# Tuning a minibinder against aminodeoxychorismate lyase

The target, aminodeoxychorismate lyase from Candidatus Ratteibacteria (possibly a single domain of it): METMLWSKKTGFFLLKEHLRRLKDSSLYFEFHYNQKHLRALLSELKKQFNAETLYKVRLLLYKDGSISLTHQKLTGVINSAKLATISKFRTSSKALFLRHKTTNRKLYDEEYRKYRKSGYYDVLFRNEKAEITEGAISNIFIKSGKFYYTPPLACGLLNGVYRRYLLNKRPNIKEKVLTLKELKNADKIYLVNSVRGINKIDLVRNTE

The starting binder, 78 residues long: SFAEELLKKGEPGASGFVFAFYMLKYDKFSEEQRAELDALLYREYVAFGENDWDEVVDAQDELYALILKFLKENKEKQ

Predicted starting complex, target first:
């Protein structure tokens, strides 16, 4: 799944990186991938867009090469106090890509809607081993001392385009298996995605 | 301008949304307003290159807030 920002001035933000990840993933998982067809679909979709508005575009590529595109206007409201909490539901670190994407997507969308209504920026998940994985719309980073840490892919999470970009460019950013205790005790907690960039959040503690 | 140079480069920055919003509204700002907005954008750009994520977030929040302030002020002058 790819999530892209669009505006009339910037076009599809990080389009090259999104297309590269789609190609790499299609080769690894043996998906049919037609980049010319995808570009044609994106071109048709943006004809529906208001030139004065930002859009979030979600792209799903299926194994047979079929493509689902959905879009949503971004109203421009950014919550200055960004809160996150931990979901009660656990994910699997061993889910296959296709199964993980289908099952976790429904869970993530339902939990995201629930907590978004309560004013949270995102909801965070743990796998069956109680290891921190990802948010519904973001990858998780913590700052501890001079380093930034993010869960490894083996915990069961999406290798987000912005996560991949940050890991490749920054020697002080490392993968580390994180527990809830480490998350709560971190100097800072950041949530990142290719639409909103880097966001600092406060974790709401359930016991207090 | 610095913002226009970044747009031409097409490089990923610290935030896609705030930069895209600034560029979408760019023509609505005076040169004086753009100078203030570009200063915050440059502050964010430098912080991102230095991997100072607290400063990135602070500059980004200030930039977004100032964009909204100037848009409101410009609308009220009409």
């Amino acid at each position: 799944m790819e999530t892209m920002l669009w505006s009339k001035k910037t076009g599809f933000f990080l389009l090259k990186e999104h297309l590269r990840r789609l190609k790499d993933s299609s080769l690894y998982f043996e998906f049919h991938y037609n980049q010319k067809h995808l570009r044609a679909l994106l071109s048709e979709l943006k004809k529906q867009f208001n030139a004065e508005t930002l859009y979030k575009v979600r792209l799903l590529l299926y194994k047979d090469g079929s493509i689902s595109l959905t879009h949503q206007k971004l109203t421009g409201v950014i919550n200055s106090a960004k809160l996150a909490t931990i979901s009660k539901f656990r994910t699997s670190s061993k889910a296959l890509f296709l199964r993980h994407k289908t099952t976790n997507r429904k869970l993530y969308d339902e939990e995201y809607r629930k907590y978004r209504k309560s004013g949270y920026y995102d909801v965070l998940f743990r796998n069956e081993k109680a290891e921190i994985t990802e948010g519904a719309i973001s990858n998780i980073f913590i700052k501890s001392g001079k380093f930034y840490y993010t869960p490894p892919l083996a915990c069961g999470l999406l290798n987000g385009v912005y996560r991949r970009y940050l890991l490749n460019k920054r020697p002080n950013i490392k993968e580390k298996v994180l527990t809830l205790k480490e998350l709560k005790n971190a100097d800072k907690i950041y949530l990142v995605n290719s639409v909103r960039g880097i966001n600092k959040i406060d974790l709401v503690r359930n016991t207090e | 301008s610095f913002a226009e140079e970044l747009l031409k480069k097409g490089e990923p920055g610290a935030s896609g949304f705030v930069f895209a919003f600034y560029m979408l509204k760019y023509d609505k700002f005076s040169e004086e307003q753009r100078a203030e907005l570009d200063a915050l954008l440059y502050r964010e750009y430098v912080a991102f290159g230095e991997n100072d994520w607290d400063e990135v977030v602070d500059a980004q929040d200030e930039l977004y807030a100032l964009i909204l302030k100037f848009l409101k002020e410009n609308k009220e002058k009409q």

The site spans two neighbouring regions. Binder helix 2 and the loop before it lie against target strand residues L5 and T10, loop residues L54, I78 and V195, and helical Y162. Binder helices 3 and 4 meet a largely hydrophobic patch that includes target F141, Y148, Y165, L166 and I198, bordered by R170 and K200.

All structures and binding effects here are computed, and only experiments could confirm them. Each trial mutates the binder and compares it with the parent, the best design so far.

## Trial 1: L24F+F48Y+N51R

After L24F+F48Y+N51R, the binder is predicted to show a large loss in affinity. No reliable pose emerges, so only the parent's contacts offer clues. L24, in helix 2, rests against target E52, T53 and L54, while F48, in helix 3, lies among target Y165, L166, R170 and I198. Both grow larger, and loop residue 51 gains a positive charge beside target R170. Crowding or repulsion could be responsible.

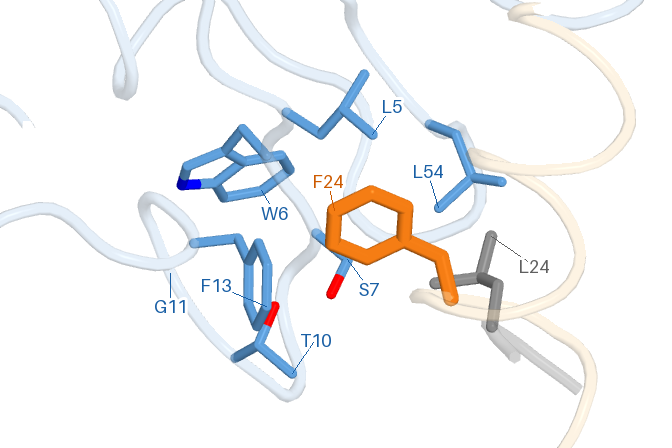
L24F near target L5, S7, T10 and L54, with the old side chain gray, the new one orange and target residues blue. The close-ups each come from a single predicted structure, whose polar contacts are dashed; some don't hold up in repeat predictions, and the text doesn't count them.

## Trial 2: K25E+Y64N

Of the parent and the K25E+Y64N variant, neither is predicted to be the better binder, so the parent stays. K25, in helix 2, only grazes target E52, and glutamate finds no lasting partner. In helix 4, Y64 packs against target I78 and hydrogen-bonds to the backbone of G76, whereas asparagine merely brushes that loop. Both positions appear peripheral, although a new backbone hydrogen bond from binder M23 to target K9 may offset a loss.

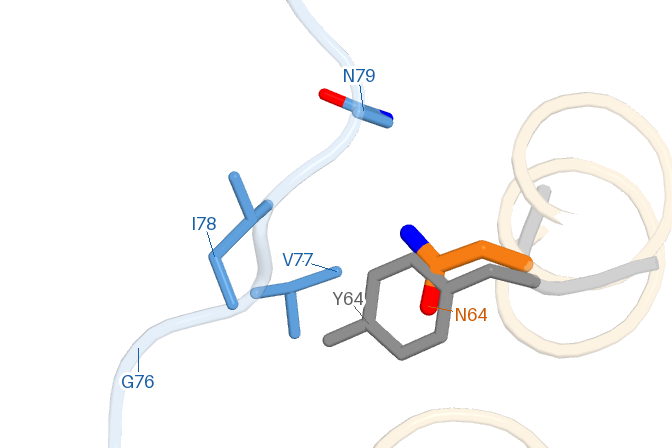
Y64N beside target G76, V77, I78 and N79.

## Trial 3: A14E+V57I

The A14E+V57I variant's predicted binding falls far below the parent's, and its placement is uncertain. In the parent, the backbone of loop residue A14 hydrogen-bonds to target Y162, and V57, in helix 4, sits against target I198 and K200. Both replacements need more room, and glutamate also needs water or a polar partner. Either could disturb a close fit.

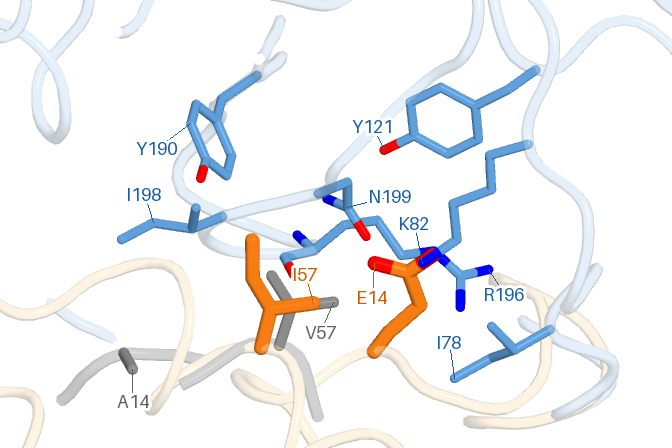
A14E+V57I laid onto the parent's pose, with target Y190, R196, I198 and N199.

## Trial 4: S15A+N51Q+D54N

After S15A+N51Q+D54N, modelled affinity drops sharply, with no dependable pose. Loop residue S15 has little contact to lose. N51, however, hydrogen-bonds to target N172, and the longer glutamine may overshoot. Binder D54, in helix 4, forms salt bridges with target K188 and K200, which neutral asparagine cannot keep. The trial does not separate these effects.

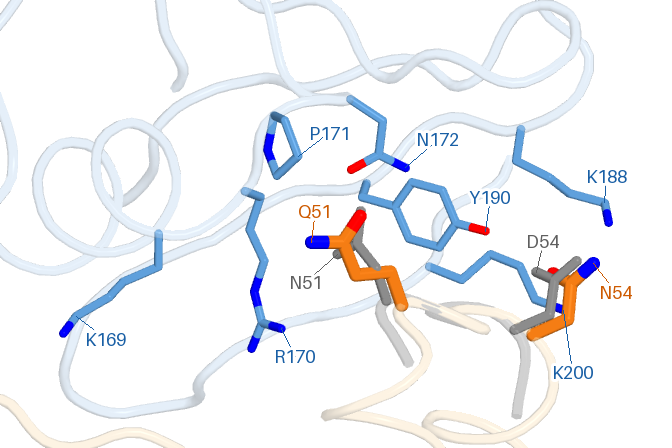
N51Q+D54N laid onto the parent's pose, with target R170, N172, K188 and K200.

## Trial 5: P12E+S15E

Of the parent and the P12E+S15E variant, the predicted better binder is the parent, by far. The variant cannot be placed reliably. P12 normally nestles against target L14 and Y165 while restricting the binder's loop. Glutamate offers neither that compact nonpolar surface nor that stiffness, and S15E adds another negative charge to the same loop.

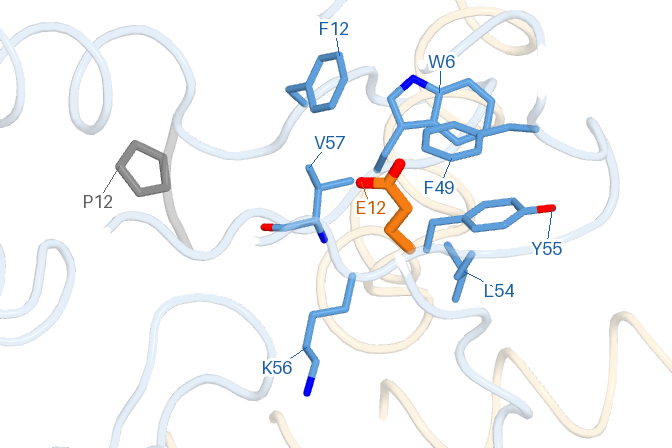
P12E laid onto the parent's pose, with target W6, F12, F49 and L54.

## Trial 6: G16P+K25T

The G16P+K25T variant's binding is predicted to outperform the parent's, and it becomes the new parent. G16, early in helix 2, scarcely reaches the target, but proline packs against target F13 and V195. T25 makes no persistent contact. Some interactions disappear, including binder A14's hydrogen bond to target Y162. Proline is often comfortable in a helix's first turn, and its added packing is the likelier explanation, though it is not tested alone.

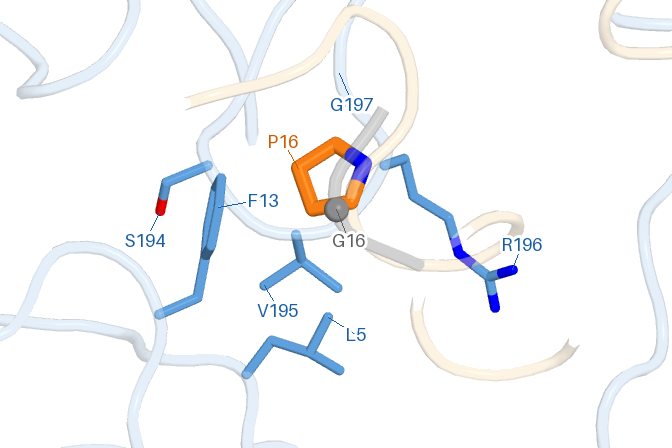
G16P with target F13, V195, R196 and G197.

## Trial 7: A20E+F48H+V57A

After A20E+F48H+V57A, the binder is expected to lose much of the parent's affinity. E20 reaches further from helix 2 than alanine, packing against target L5 and L54 and hydrogen-bonding to S7 and T10. A57 still touches target K200. H48 gains a hydrogen bond to target Y162 but gives up phenylalanine's packing on Y165, L166, R170 and I198. The new polar contacts probably cannot repay that lost packing, and partly burying E20 may cost something too.

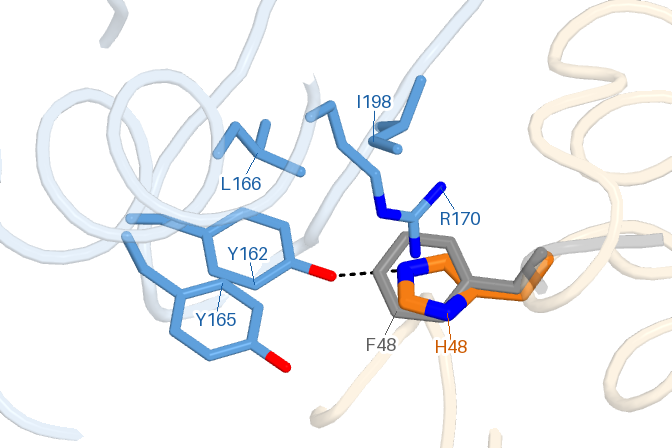
F48H among target Y162, Y165, L166, R170 and I198.

## Trial 8: L24A+N51D

Of the parent and the L24A+N51D variant, neither leads in predicted binding, and the parent is kept. Alanine surrenders most of L24's packing around target T53 and L54. Aspartate, about the size of asparagine, keeps the hydrogen bonds to target Y148 and N172 and forms a salt bridge with R170. The mutations may cancel, or each may matter little.

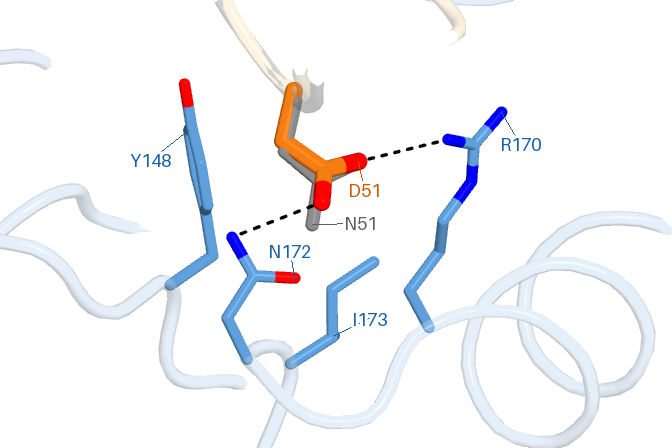
N51D beside target Y148, R170 and N172.

## Trial 9: S15R+F21Y

The S15R+F21Y variant's computed binding parallels the parent's, so neither mutation is retained. Where serine only skims target R196 and G197, arginine hydrogen-bonds to N199 and the backbone of I198. In helix 2, Y21 keeps phenylalanine's contact with target L54 and adds G76. These extra contacts bring no evident benefit, perhaps because polar groups must shed water to make them.

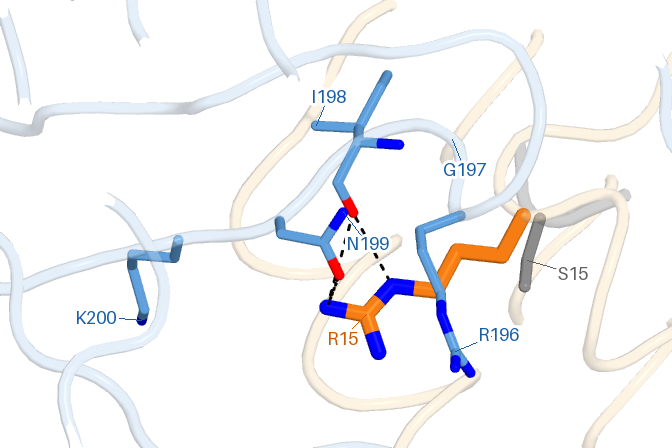
R15 from the S15R mutation alongside target G197, I198 and N199.

## Trial 10: A14G+D54A

After A14G+D54A, the binder shows a predicted gain in affinity and becomes the parent. Residue 14 now pairs its backbone with that of target I198, whether it is alanine or glycine. Binder A54 loses aspartate's salt bridges to target K188 and K200 but hydrogen-bonds to Y190 through its backbone. The contacts do not explain the gain, though glycine may ease a tight loop. The salt bridges are evidently dispensable here, which weakens them as an explanation for trial 4.

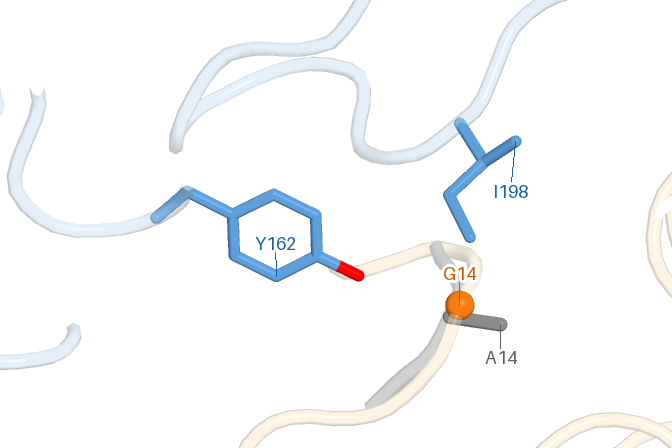
A14G near target Y162 and I198.

## Trial 11: G13M+F17Y+A20H

Of the parent and the G13M+F17Y+A20H variant, the predicted better binder is the variant, which is carried forward. Loop residue M13 keeps glycine's backbone hydrogen bond to target Y162 and adds packing on target F13. In helix 2, Y17 preserves most of phenylalanine's contacts, including the backbone bond to target V195, and adds a hydrogen bond to the backbone of G76. H20 fills space that alanine leaves among target L5, S7, T10, F13 and L54, and hydrogen-bonds to T10. Each plausibly helps by extending the fit, but their shares are unknown.

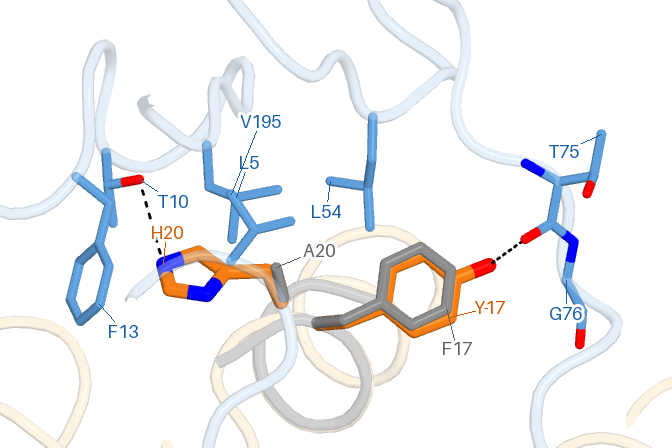
F17Y+A20H with target L5, T10, F13, L54, G76 and V195.

## Trial 12: L7I+E11F+H20Y

The L7I+E11F+H20Y variant's modelled binding greatly underperforms the parent's. In helix 1, I7 keeps leucine's contact with target T10 but loses K9. Loop residue F11 settles on target F13, which glutamate hardly reaches. Y20 adds contact with target W6 and trades histidine's hydrogen bond to T10 for bonds to the backbone of G11 and F13. Meanwhile, binder P12 and P16 lose target Y162, and M13 loses target F13. The larger rings may displace the binder's loop.

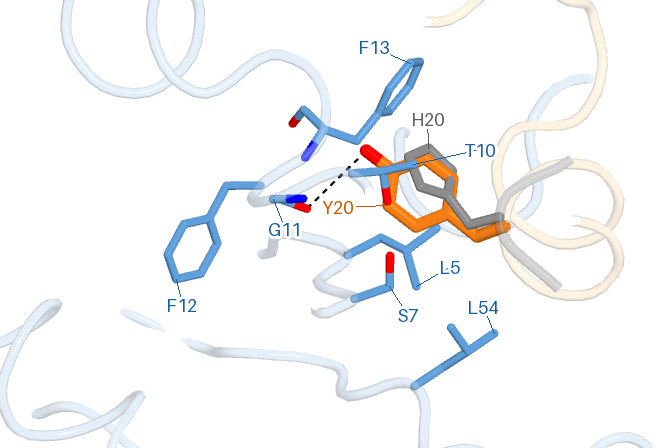
H20Y among target L5, S7, T10, G11, F13 and L54.

## Trial 13: E11R+Y17E

After E11R+Y17E, predicted affinity falls below the parent's. Residue 11 remains at the fringe of target F13 and L14. E17 keeps the backbone bond to target V195 and gains a salt bridge with R196, but loses tyrosine's packing on L54 and G76 and its hydrogen bond to G76. This mostly nonpolar pocket seems to suit a ring better than a charge.

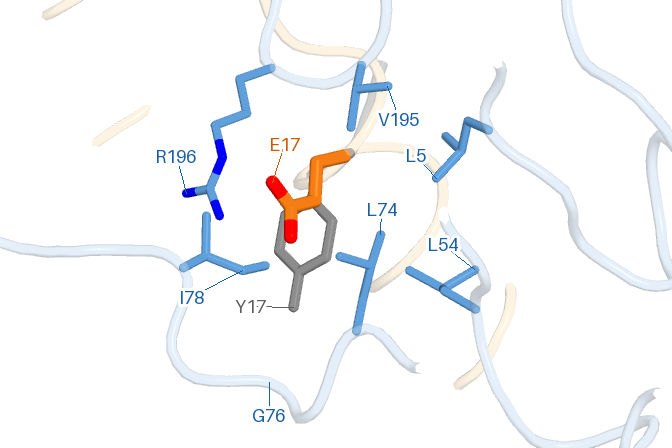
Y17E with target L54, L74, G76, I78 and R196.

## Trial 14: F21Y+L24Y+F48V

Of the parent and the F21Y+L24Y+F48V variant, the parent is predicted to bind far better. Y21 firms up a faint contact with target L54, and this mutation was tolerated in trial 9. Y24 hydrogen-bonds to the backbone of target E52 but loses leucine's contact with L54. V48 no longer reaches target Y165, L166 or I198. As in trial 7, lost packing at position 48 is a likely cause, though Y24 may contribute.

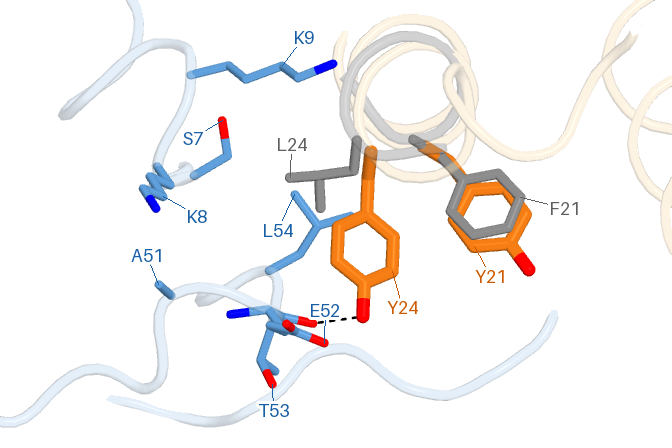
F21Y+L24Y near target E52, T53 and L54.

## Trial 15: P12G+P16G

The P12G+P16G variant's binding is predicted to trail the parent's by a wide margin. G12 makes a backbone hydrogen bond to target Y165 but loses proline's packing on L14, Y162 and Y165. G16 similarly gives up target F13 and Y162 and only brushes V195. Removing both rings takes away nonpolar surface and probably loosens this segment, consistent with trials 5 and 6.

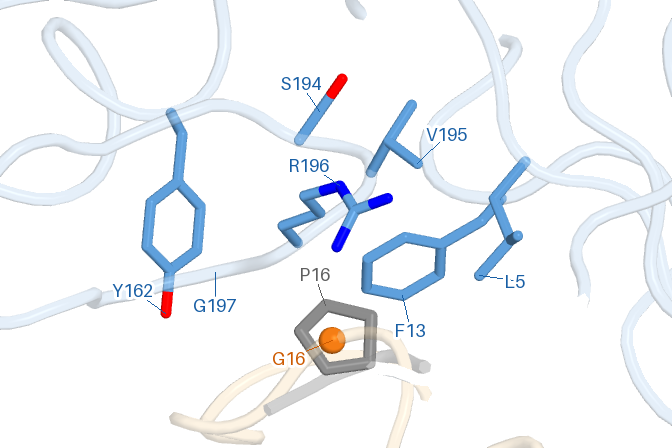
P16G with target F13, Y162, V195 and G197.

## Trial 16: G14N+L24K

After G14N+L24K, the binder shows a large predicted loss in affinity. N14 hydrogen-bonds through its backbone to target Y162 in place of glycine's bond to I198, and binder Q60 also loses its bond to I198, suggesting a shifted fit. K24 reaches target E52 but abandons leucine's packing on T53 and L54. Either mutation could be responsible.

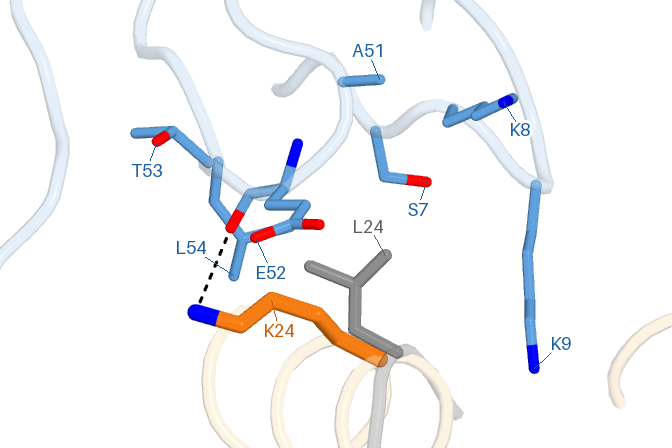
L24K beside target E52, T53 and L54.

## The final design

The best design comes from trial 11 and carries G13M+A14G+G16P+F17Y+A20H+K25T+D54A. It is predicted to bind far better than the starting binder, with a confidently modelled interface.

Its sequence: SFAEELLKKGEPMGSPYVFHFYMLTYDKFSEEQRAELDALLYREYVAFGENDWAEVVDAQDELYALILKFLKENKEKQ

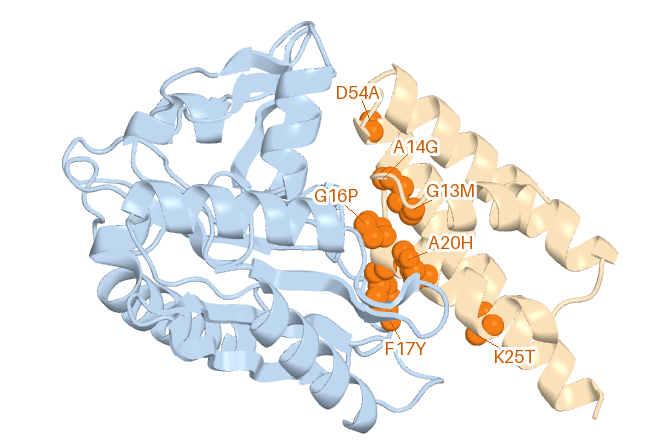
The whole final complex, with the target pale blue, the binder pale orange and side chains that differ from the start as orange spheres.

## What this target wants from a binder

The predictions favor close nonpolar packing supported by backbone hydrogen bonds. Because mutations were always combined, preferences at single positions remain inferences.

In the first region, they favor prolines at binder positions 12 and 16, methionine at 13 against target F13, and a tiny residue at 14, beside target I198. Position 17 suits an aromatic ring, with tyrosine also able to bond to target G76. Position 20 suits histidine, while glutamate and tyrosine appear only in much weaker predicted binders. At 24, leucine fits and alanine is tolerated, but every larger or longer replacement accompanies a steep predicted loss.

In the second region, they favor phenylalanine at 48 against target Y165, L166 and I198, and a short asparagine or aspartate at 51 beside target R170 and N172. Alanine suffices at 54, and valine is the safest choice at 57. Binder W53 packs extensively among target F141, Y148, L166 and Y190 and looks like an anchor, although it is never varied. Positions 25 and 64 appear more forgiving.

Above all, the predictions argue against crowding or loosening the segment from 12 to 16, and against trading well-fitted hydrophobic packing for an extra hydrogen bond or salt bridge.